The target is a DUF433 domain-containing protein from a Verrucomicrobiota bacterium, and the sequence used here may be just one domain of it. The site is mostly helical, with a few loops, and mixes charged side chains with hydrophobic and aromatic ones. The binder is an 84-residue minibinder.

Target sequence: MQVVEPITHIRRDERGVAWIDDSNTKVIEVAMDHVAYGWNAQEIHAAHPHLSLGAIHAALSYYHDHKVQLDEQMERQLENYRKLRAEAPGQLKRESLEKRLGAK

Starting binder: MEEFLQLVFKEIREAREKGDPKTEFAYVMDLIEFLKKDPELYKVAMGHREELIFLVGDAAERMPDLRDLKYSRLRKAIMKHPNQ

Folding the sequences together gives this model.
Amino acid sequence: MQVVEPITHIRRDERGVAWIDDSNTKVIEVAMDHVAYGWNAQEIHAAHPHLSLGAIHAALSYYHDHKVQLDEQMERQLENYRKLRAEAPGQLKRESLEKRLGAK
Amino acid sequence: MEEFLQLVFKEIREAREKGDPKTEFAYVMDLIEFLKKDPELYKVAMGHREELIFLVGDAAERMPDLRDLKYSRLRKAIMKHPNQ
Repeated sequence: MQVVEPITHIRRDERGVAWIDDSNTKVIEVAMDHVAYGWNAQEIHAAHPHLSLGAIHAALSYYHDHKVQLDEQMERQLENYRKLRAEAPGQLKRESLEKRLGAK
Repeated sequence: MEEFLQLVFKEIREAREKGDPKTEFAYVMDLIEFLKKDPELYKVAMGHREELIFLVGDAAERMPDLRDLKYSRLRKAIMKHPNQ
């Protein structure tokens, strides 16, 4: 009889937030890179070199198993950002900042 | 490039001092966009890793609903090139 080996790396805290190992990195951070940029595991690893490829694959597997919940969380954060940007008094613009440096 | 970076830092700090966390966070996001578009500015910014980590982290702590968007990307890029 073969024993099923669990794939680990994912830990949930008391609030239900999914973390990757002891890396101080949440699954949703890896999921955002995957969804927003279309990155595969190796591309994500280039941006998160402190994570192993095994850990990144585990995070992506967890994301797809919990896709509805995590997609809703990502959309909520994006909507909050859109509201923040609409309410902000202005945007830092490179040309304006460079003129200020040239003037002084 | 150094003077430009310090001016951006100054704008972020001023928004923090005025108690305007929405503007503070928005300006951090503007900084991230500058760094993405300008590799030479990015190199200069890596000489200020600790300050970048604090500025981004402080803004994210004041806006917890937004902290996972761009905070981790900049912080992890900084850690990808430690002491560079």

Every structure and binding outcome here is computed, and none has been measured. Each variant is compared with the parent sequence, meaning the best design up to that point. The first parent is the starting binder, which has no reliable predicted placement on the target.

## Variant 1: Asp38Phe + Arg73Asp

The Asp38Phe + Arg73Asp variant is thought to leave this binder less able to bind the target. It replaces an acid in a binder loop with an aromatic ring and reverses a charge in helix 5. Neither version docks convincingly, so contacts cannot explain the decline. Both edits are dropped.

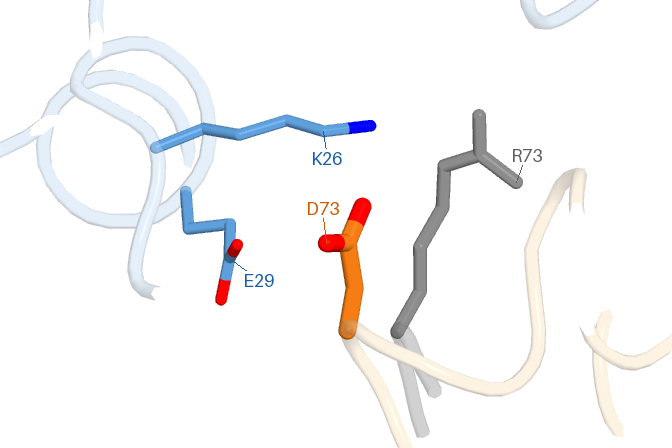
Arg73Asp near target Lys26 and Glu29, with the old binder overlaid on the new pose, the old side chain gray, the new one orange and target residues blue. In every panel, a dashed line is a polar contact in that particular model; the description keeps to bonds found in a majority of the models.

## Variant 2: Arg73Tyr + Lys76Tyr

For Arg73Tyr + Lys76Tyr, the model expects binding to hold about steady. Two positive side chains in binder helix 5 become aromatic, but the binder's position remains uncertain. The parent sequence stays.

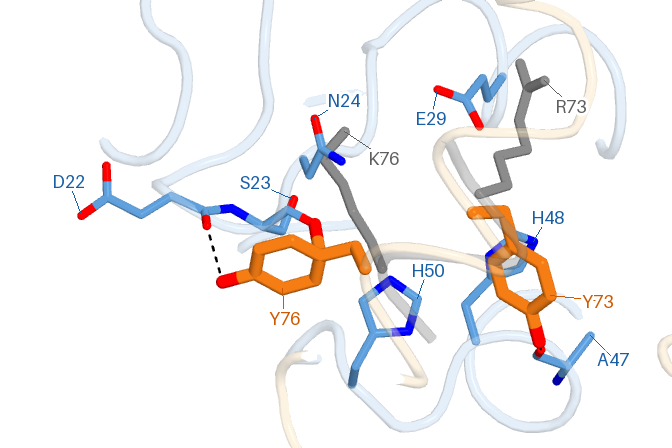
Arg73Tyr + Lys76Tyr, old binder overlaid on the new pose, with target residues including Glu29, Ala47 and His48.

## Variant 3: Leu55His

In the Leu55His variant, predicted recognition of the target is about the same. A hydrophobic residue in binder helix 4 becomes more polar, with no trustworthy interface before or after. The edit is not kept.

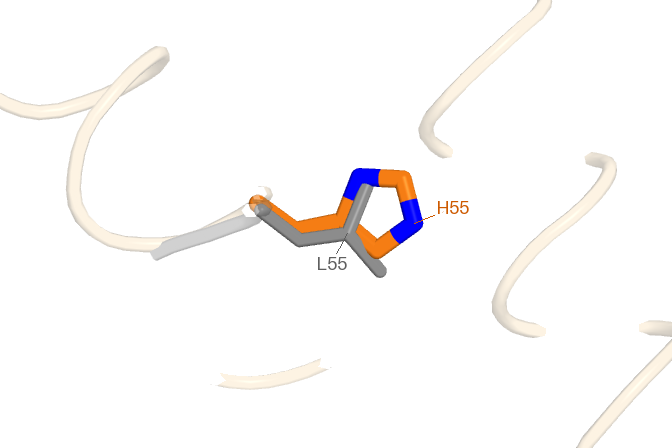
Leu55His, old binder overlaid on the new pose, with no target residue close enough to draw.

## Variant 4: Ser72Met

With Ser72Met, modelled affinity is similar to that of the parent sequence. Trading a small hydroxyl for a long hydrophobic side chain in helix 5 still leaves the docking unresolved, and the serine stays.

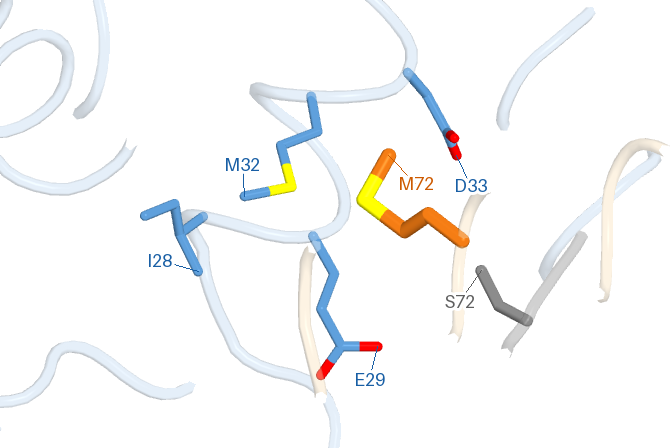
Ser72Met, old binder overlaid on the new pose, beside target Ile28, Glu29, Met32 and Asp33.

## Variant 5: Asp68Glu + Lys76Tyr

What Asp68Glu + Lys76Tyr does, basically, is boost predicted binding. The binder now settles into a credible pose, with both edited helix 5 residues at the interface. Glu68 forms a salt bridge with target Lys26, hydrogen-bonds to Gln77 and lies against Ile28 and Glu29, although Glu29 shares its negative charge. Binder Tyr76 rests on target Tyr37.

Glutamate's extra carbon may provide the reach for those polar partners, while tyrosine offers a ring to an aromatic neighbor. Neither edit can take sole credit, and Tyr76 brought no gain when paired with Arg73Tyr. This variant becomes the parent sequence.

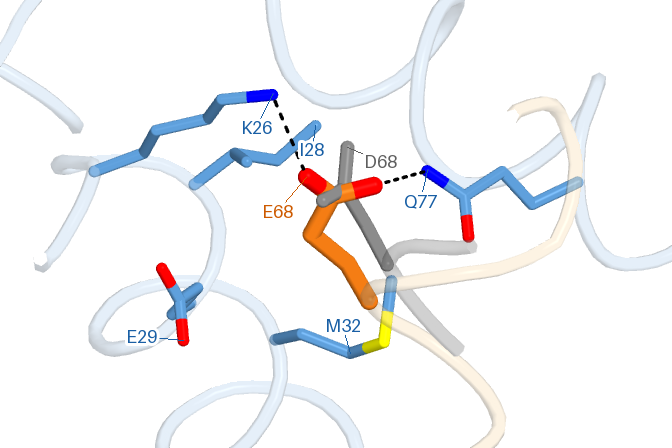
Asp68Glu among target Lys26, Ile28, Glu29, Met32 and Gln77.

## Variant 6: Asp65Asn

Against the target, Asp65Asn makes for a worse binder in the prediction. Asp65, in a binder loop, only grazes target Gln77 and Asn80, yet with its neutral counterpart the pose becomes unreliable. Such faint contacts do not explain the loss. Asp65 stays.

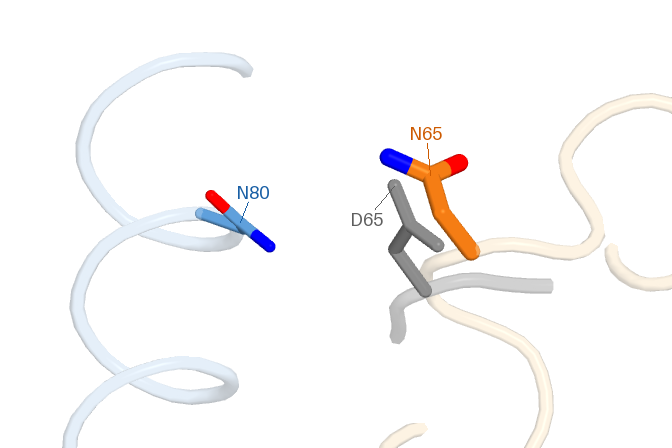
Asp65Asn beside target Asn80.

## Variant 7: Leu7Trp

The Leu7Trp variant is thought to leave the binder far less able to bind. Leu7, in binder helix 1, nestles against target Leu97, Arg100 and Leu101, and with tryptophan there is no dependable placement. The large, rigid ring is probably too much for a spot that fits leucine, which is retained.

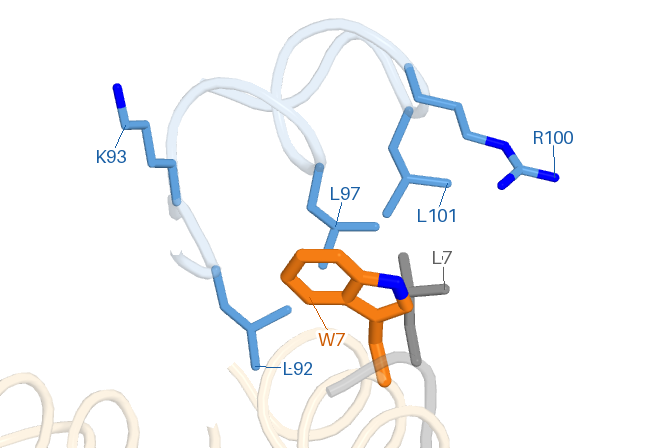
Leu7Trp with target Leu92, Lys93, Leu97, Arg100 and Leu101.

## Variant 8: Met1Gln

For Met1Gln, the model expects binding to fall. The binder's first residue merely brushes target Arg94, but the more polar glutamine leaves the docking in doubt. The contacts offer little explanation, and this parent's pose may simply be easy to upset. The edit is dropped.

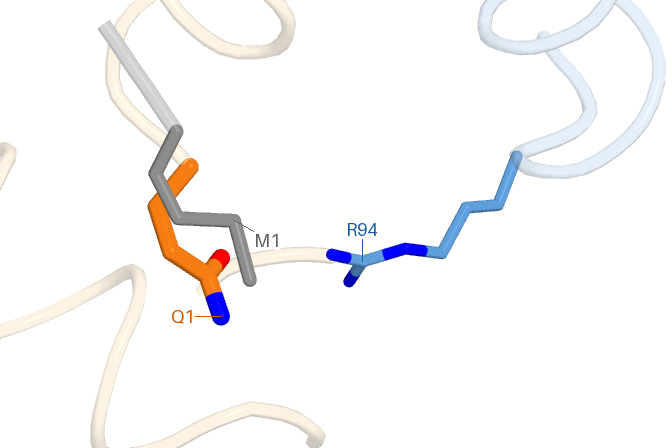
Met1Gln near target Arg94, with the variant overlaid on the earlier pose.

## Variant 9: Lys22Phe

In the Lys22Phe variant, predicted recognition is poorer. Lys22, in binder helix 2, leans on target Leu84 and makes a salt bridge with Glu87. Phenylalanine could offer a hydrophobic surface but cannot pair with an acid, which may be why the complex is no longer well defined. Lysine stays.

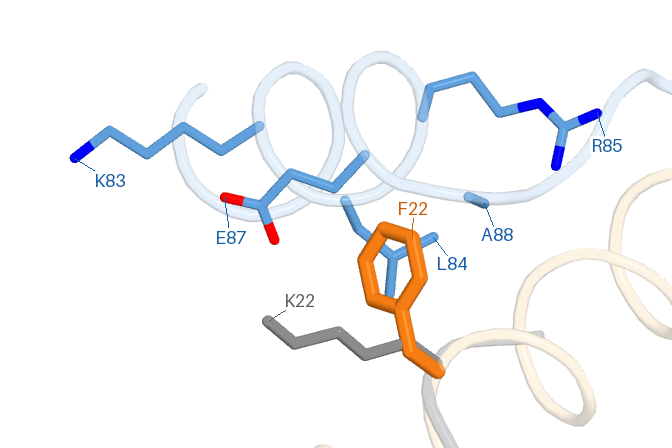
Lys22Phe near target Leu84, Arg85 and Glu87, with the variant overlaid on the earlier pose.

## Variant 10: Glu3Asp + Asp65Asn

With Glu3Asp + Asp65Asn, computed affinity is lower than the parent's. Binder Glu3, in helix 1, touches target Leu101, while Asp65 skims Gln77 and Asn80. The variant has no secure pose. Since Asp65Asn was already a setback alone, this says little about shortening the acid at position 3. Neither edit is carried forward.

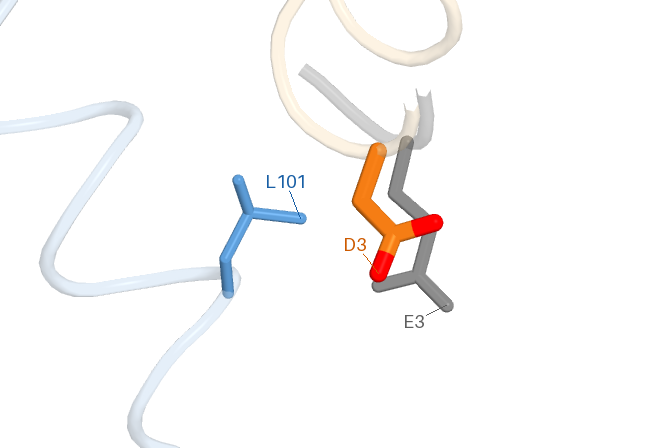
Glu3Asp next to target Leu101.

## Variant 11: Tyr27Glu

What Tyr27Glu does is reduce predicted binding. Tyr27, in binder helix 2, lies against target Leu92, and with glutamate the binder cannot be placed reliably. A charged side chain is likely a poor substitute for an aromatic ring beside that leucine. The parent sequence is unchanged.

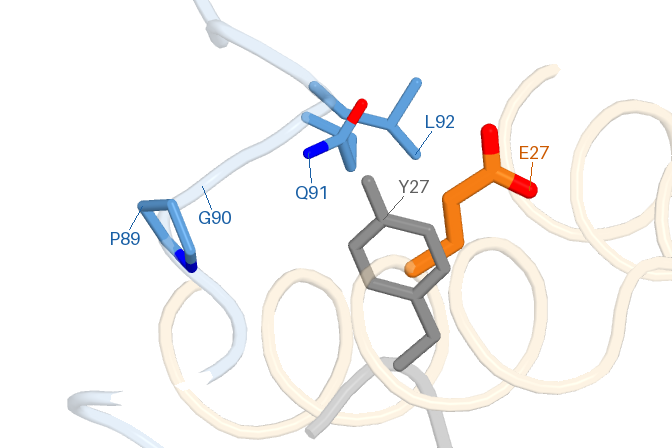
Tyr27Glu beside target Pro89, Gly90, Gln91 and Leu92.

## Variant 12: Val8Ala + Leu69Met

Val8Ala + Leu69Met makes for a weaker predicted binder. Val8, in helix 1, has only glancing contact with target Leu92 and Leu97. Leu69, in helix 5, sits among target Met32, Gln77, Leu78 and Tyr81, with a backbone hydrogen bond to Gln77.

After the edits, the pose is uncertain. Methionine may fill that hydrophobic pocket less neatly than branched leucine, but trimming Val8 could also be responsible. Both edits are discarded.

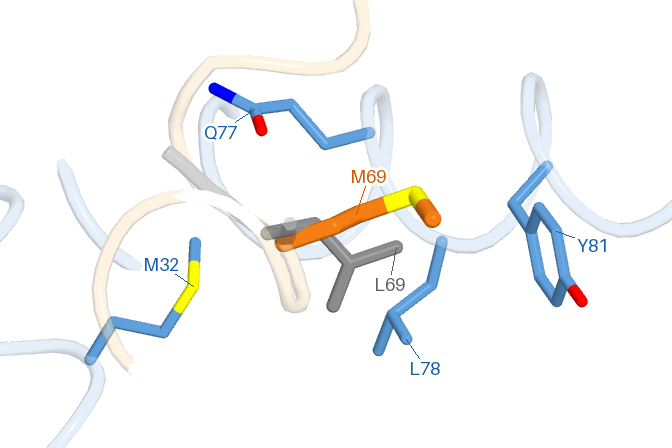
Leu69Met among target Met32, Gln77, Leu78 and Tyr81, with the variant overlaid on the earlier pose.

## Variant 13: Ser72Ala

The Ser72Ala variant is thought to bind the target less well. Binder Ser72 touches target Met32 and hydrogen-bonds to Asp33 and Tyr37, with a further backbone bond to Tyr37. Alanine removes the hydroxyl, and no convincing pose remains.

The side-chain hydrogen bonds probably matter in this arrangement. Ser72Met also removed the hydroxyl, to no clear effect, but that parent had no established interface to lose. Serine stays.

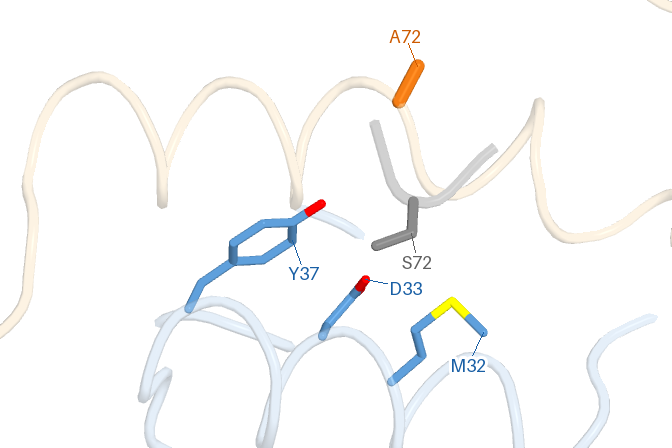
Ser72Ala near target Met32, Asp33 and Tyr37, with the variant overlaid on the earlier pose.

## Variant 14: His48Asn

For His48Asn, the model expects binding to rise sharply. Neither histidine nor asparagine at this binder loop position makes lasting contact with the target. The new interaction is elsewhere, a backbone hydrogen bond between binder Ala26 and target Arg85.

Asparagine might favor a loop shape that seats the helices better, but the contacts do not explain so large a gain. This variant becomes the parent sequence.

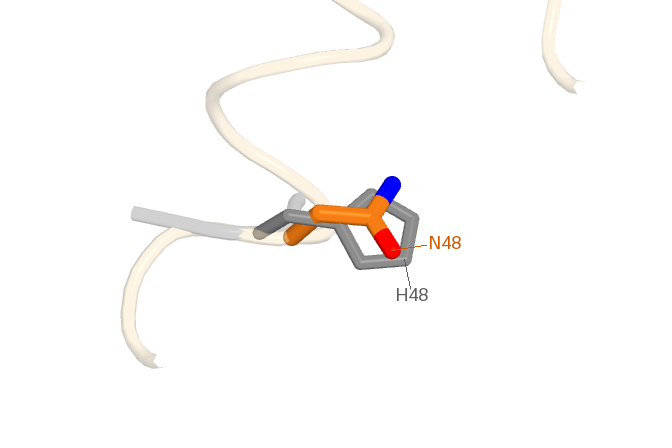
His48Asn in the binder, with no target residue near enough to show.

## Variant 15: Met29Trp + Arg75His

In the Met29Trp + Arg75His variant, predicted recognition is much poorer. In binder helix 2, Met29 rests on target Tyr81, and tryptophan extends that contact to Arg82 and Arg85. In helix 5, Arg75 forms salt bridges with target Glu29 and Asp33, lies against Ala47 and His48, and hydrogen-bonds to His48. Histidine gives all that up and touches only Tyr37.

The pose shifts too. Binder Phe25, Tyr27 and Arg73 gain contacts, while Lys22 loses target Leu84 and Glu87, and Thr23 loses Pro89. Removing a long, positive side chain from two acids is a plausible cause, though tryptophan's bulk may contribute. Neither edit is kept.

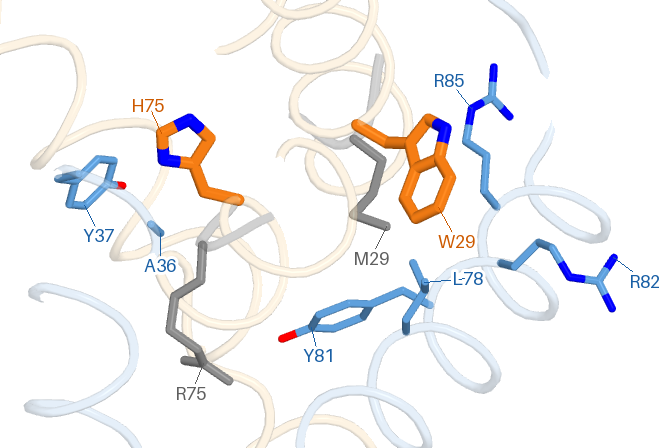
Met29Trp + Arg75His, old binder overlaid on the new pose, with target residues including Tyr37, Tyr81, Arg82 and Arg85.

## Variant 16: Glu3Asp + Ala26Ile

With Glu3Asp + Ala26Ile, modelled affinity is higher than the parent's. Binder Asp3 touches target Leu101, just as glutamate did. In helix 2, Ile26 keeps alanine's contact and backbone hydrogen bond with target Arg85, and also reaches Leu84 and Gln91. Binder Tyr27 gains a contact with Gln91, while Asp30 loses its contact there and Thr23 leaves Pro89.

The larger hydrophobic side chain seems to fill space that alanine left open, although no variant isolates its effect. Both edits enter the parent sequence.

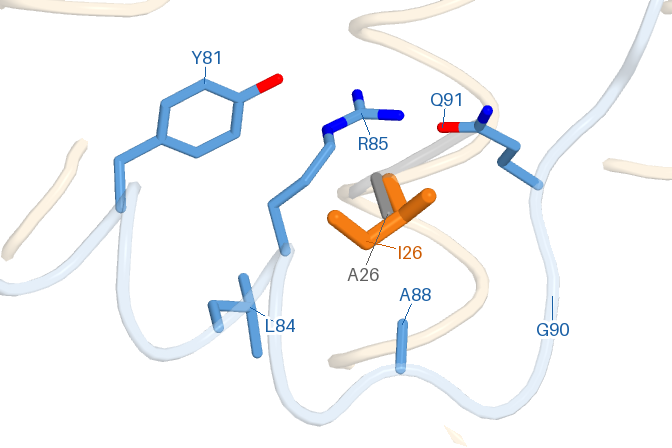
Ala26Ile with target residues including Tyr81, Leu84, Arg85 and Gln91.

## Variant 17: Asp65Asn

What Asp65Asn does to this parent is greatly reduce predicted binding. Binder Asp65 grazes target Gln77, and asparagine grazes both Gln77 and Asn80. Farther away, binder Ile26 loses its backbone hydrogen bond to target Arg85, and Tyr76 loses contact with target Trp39.

Every variant carrying this edit has fared worse. The aspartate may help shape the loop leading into helix 5, though its own contacts cannot show that. The edit is dropped.

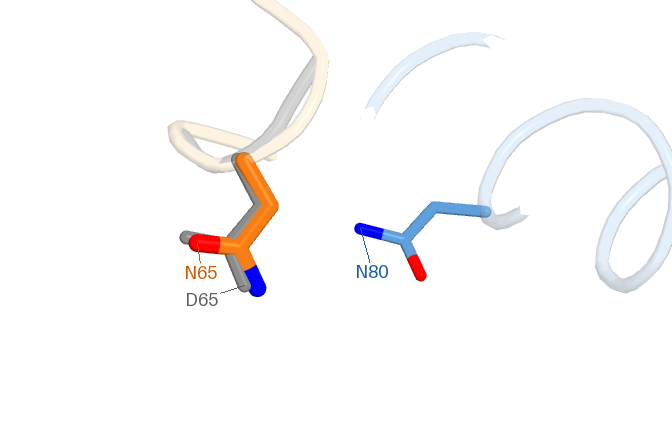
Asp65Asn with target Asn80 alongside.

## What this target wants

The best design is variant 16, which carries Glu3Asp + Ala26Ile + His48Asn + Asp68Glu + Lys76Tyr. Its predicted binding is far better than the starting binder's, and its interface is modelled with confidence.

Final binder: MEDFLQLVFKEIREAREKGDPKTEFIYVMDLIEFLKKDPELYKVAMGNREELIFLVGDAAERMPDLRELKYSRLRYAIMKHPNQ

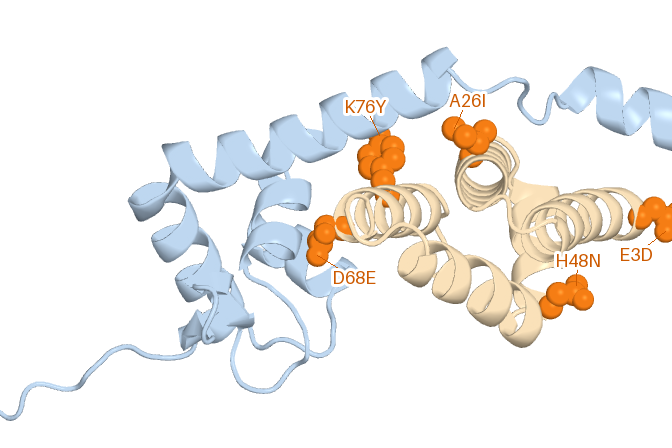
The final complex, with the target pale blue, the binder pale orange and side chains that differ from the start as orange spheres.

The predictions favor a binder that engages this site with three helices. In helix 5, they favor a long acid at 68 for target Lys26 and Gln77, leucine at 69 among Met32, Leu78 and Tyr81, and a small hydroxyl at 72 for Asp33 and Tyr37. Arginine at 75 pairs with target Glu29 and Asp33, and an aromatic ring at 76 meets Tyr37 and Trp39.

In helix 2, they favor lysine at 22 by target Leu84, a branched hydrophobic residue at 26 against Leu84, Arg85 and Gln91, and an aromatic at 27 beside Leu92. In helix 1, leucine at 7 suits target Leu97 and Leu101. Binder Phe4 and Phe34 add hydrophobic contact nearby, and Glu11, Asp30 and Asp38 pair with target Arg100, Arg85 and Arg94 respectively, though no variant tests these five individually.

The predictions argue against tryptophan at binder position 7, phenylalanine at 22, an acid at 27, alanine at 72, and Met29Trp combined with Arg75His. They also favor Met1, Asn48 and Asp65, which make little or no contact with the target, so residues at the edge of the interface and beyond it deserve care too.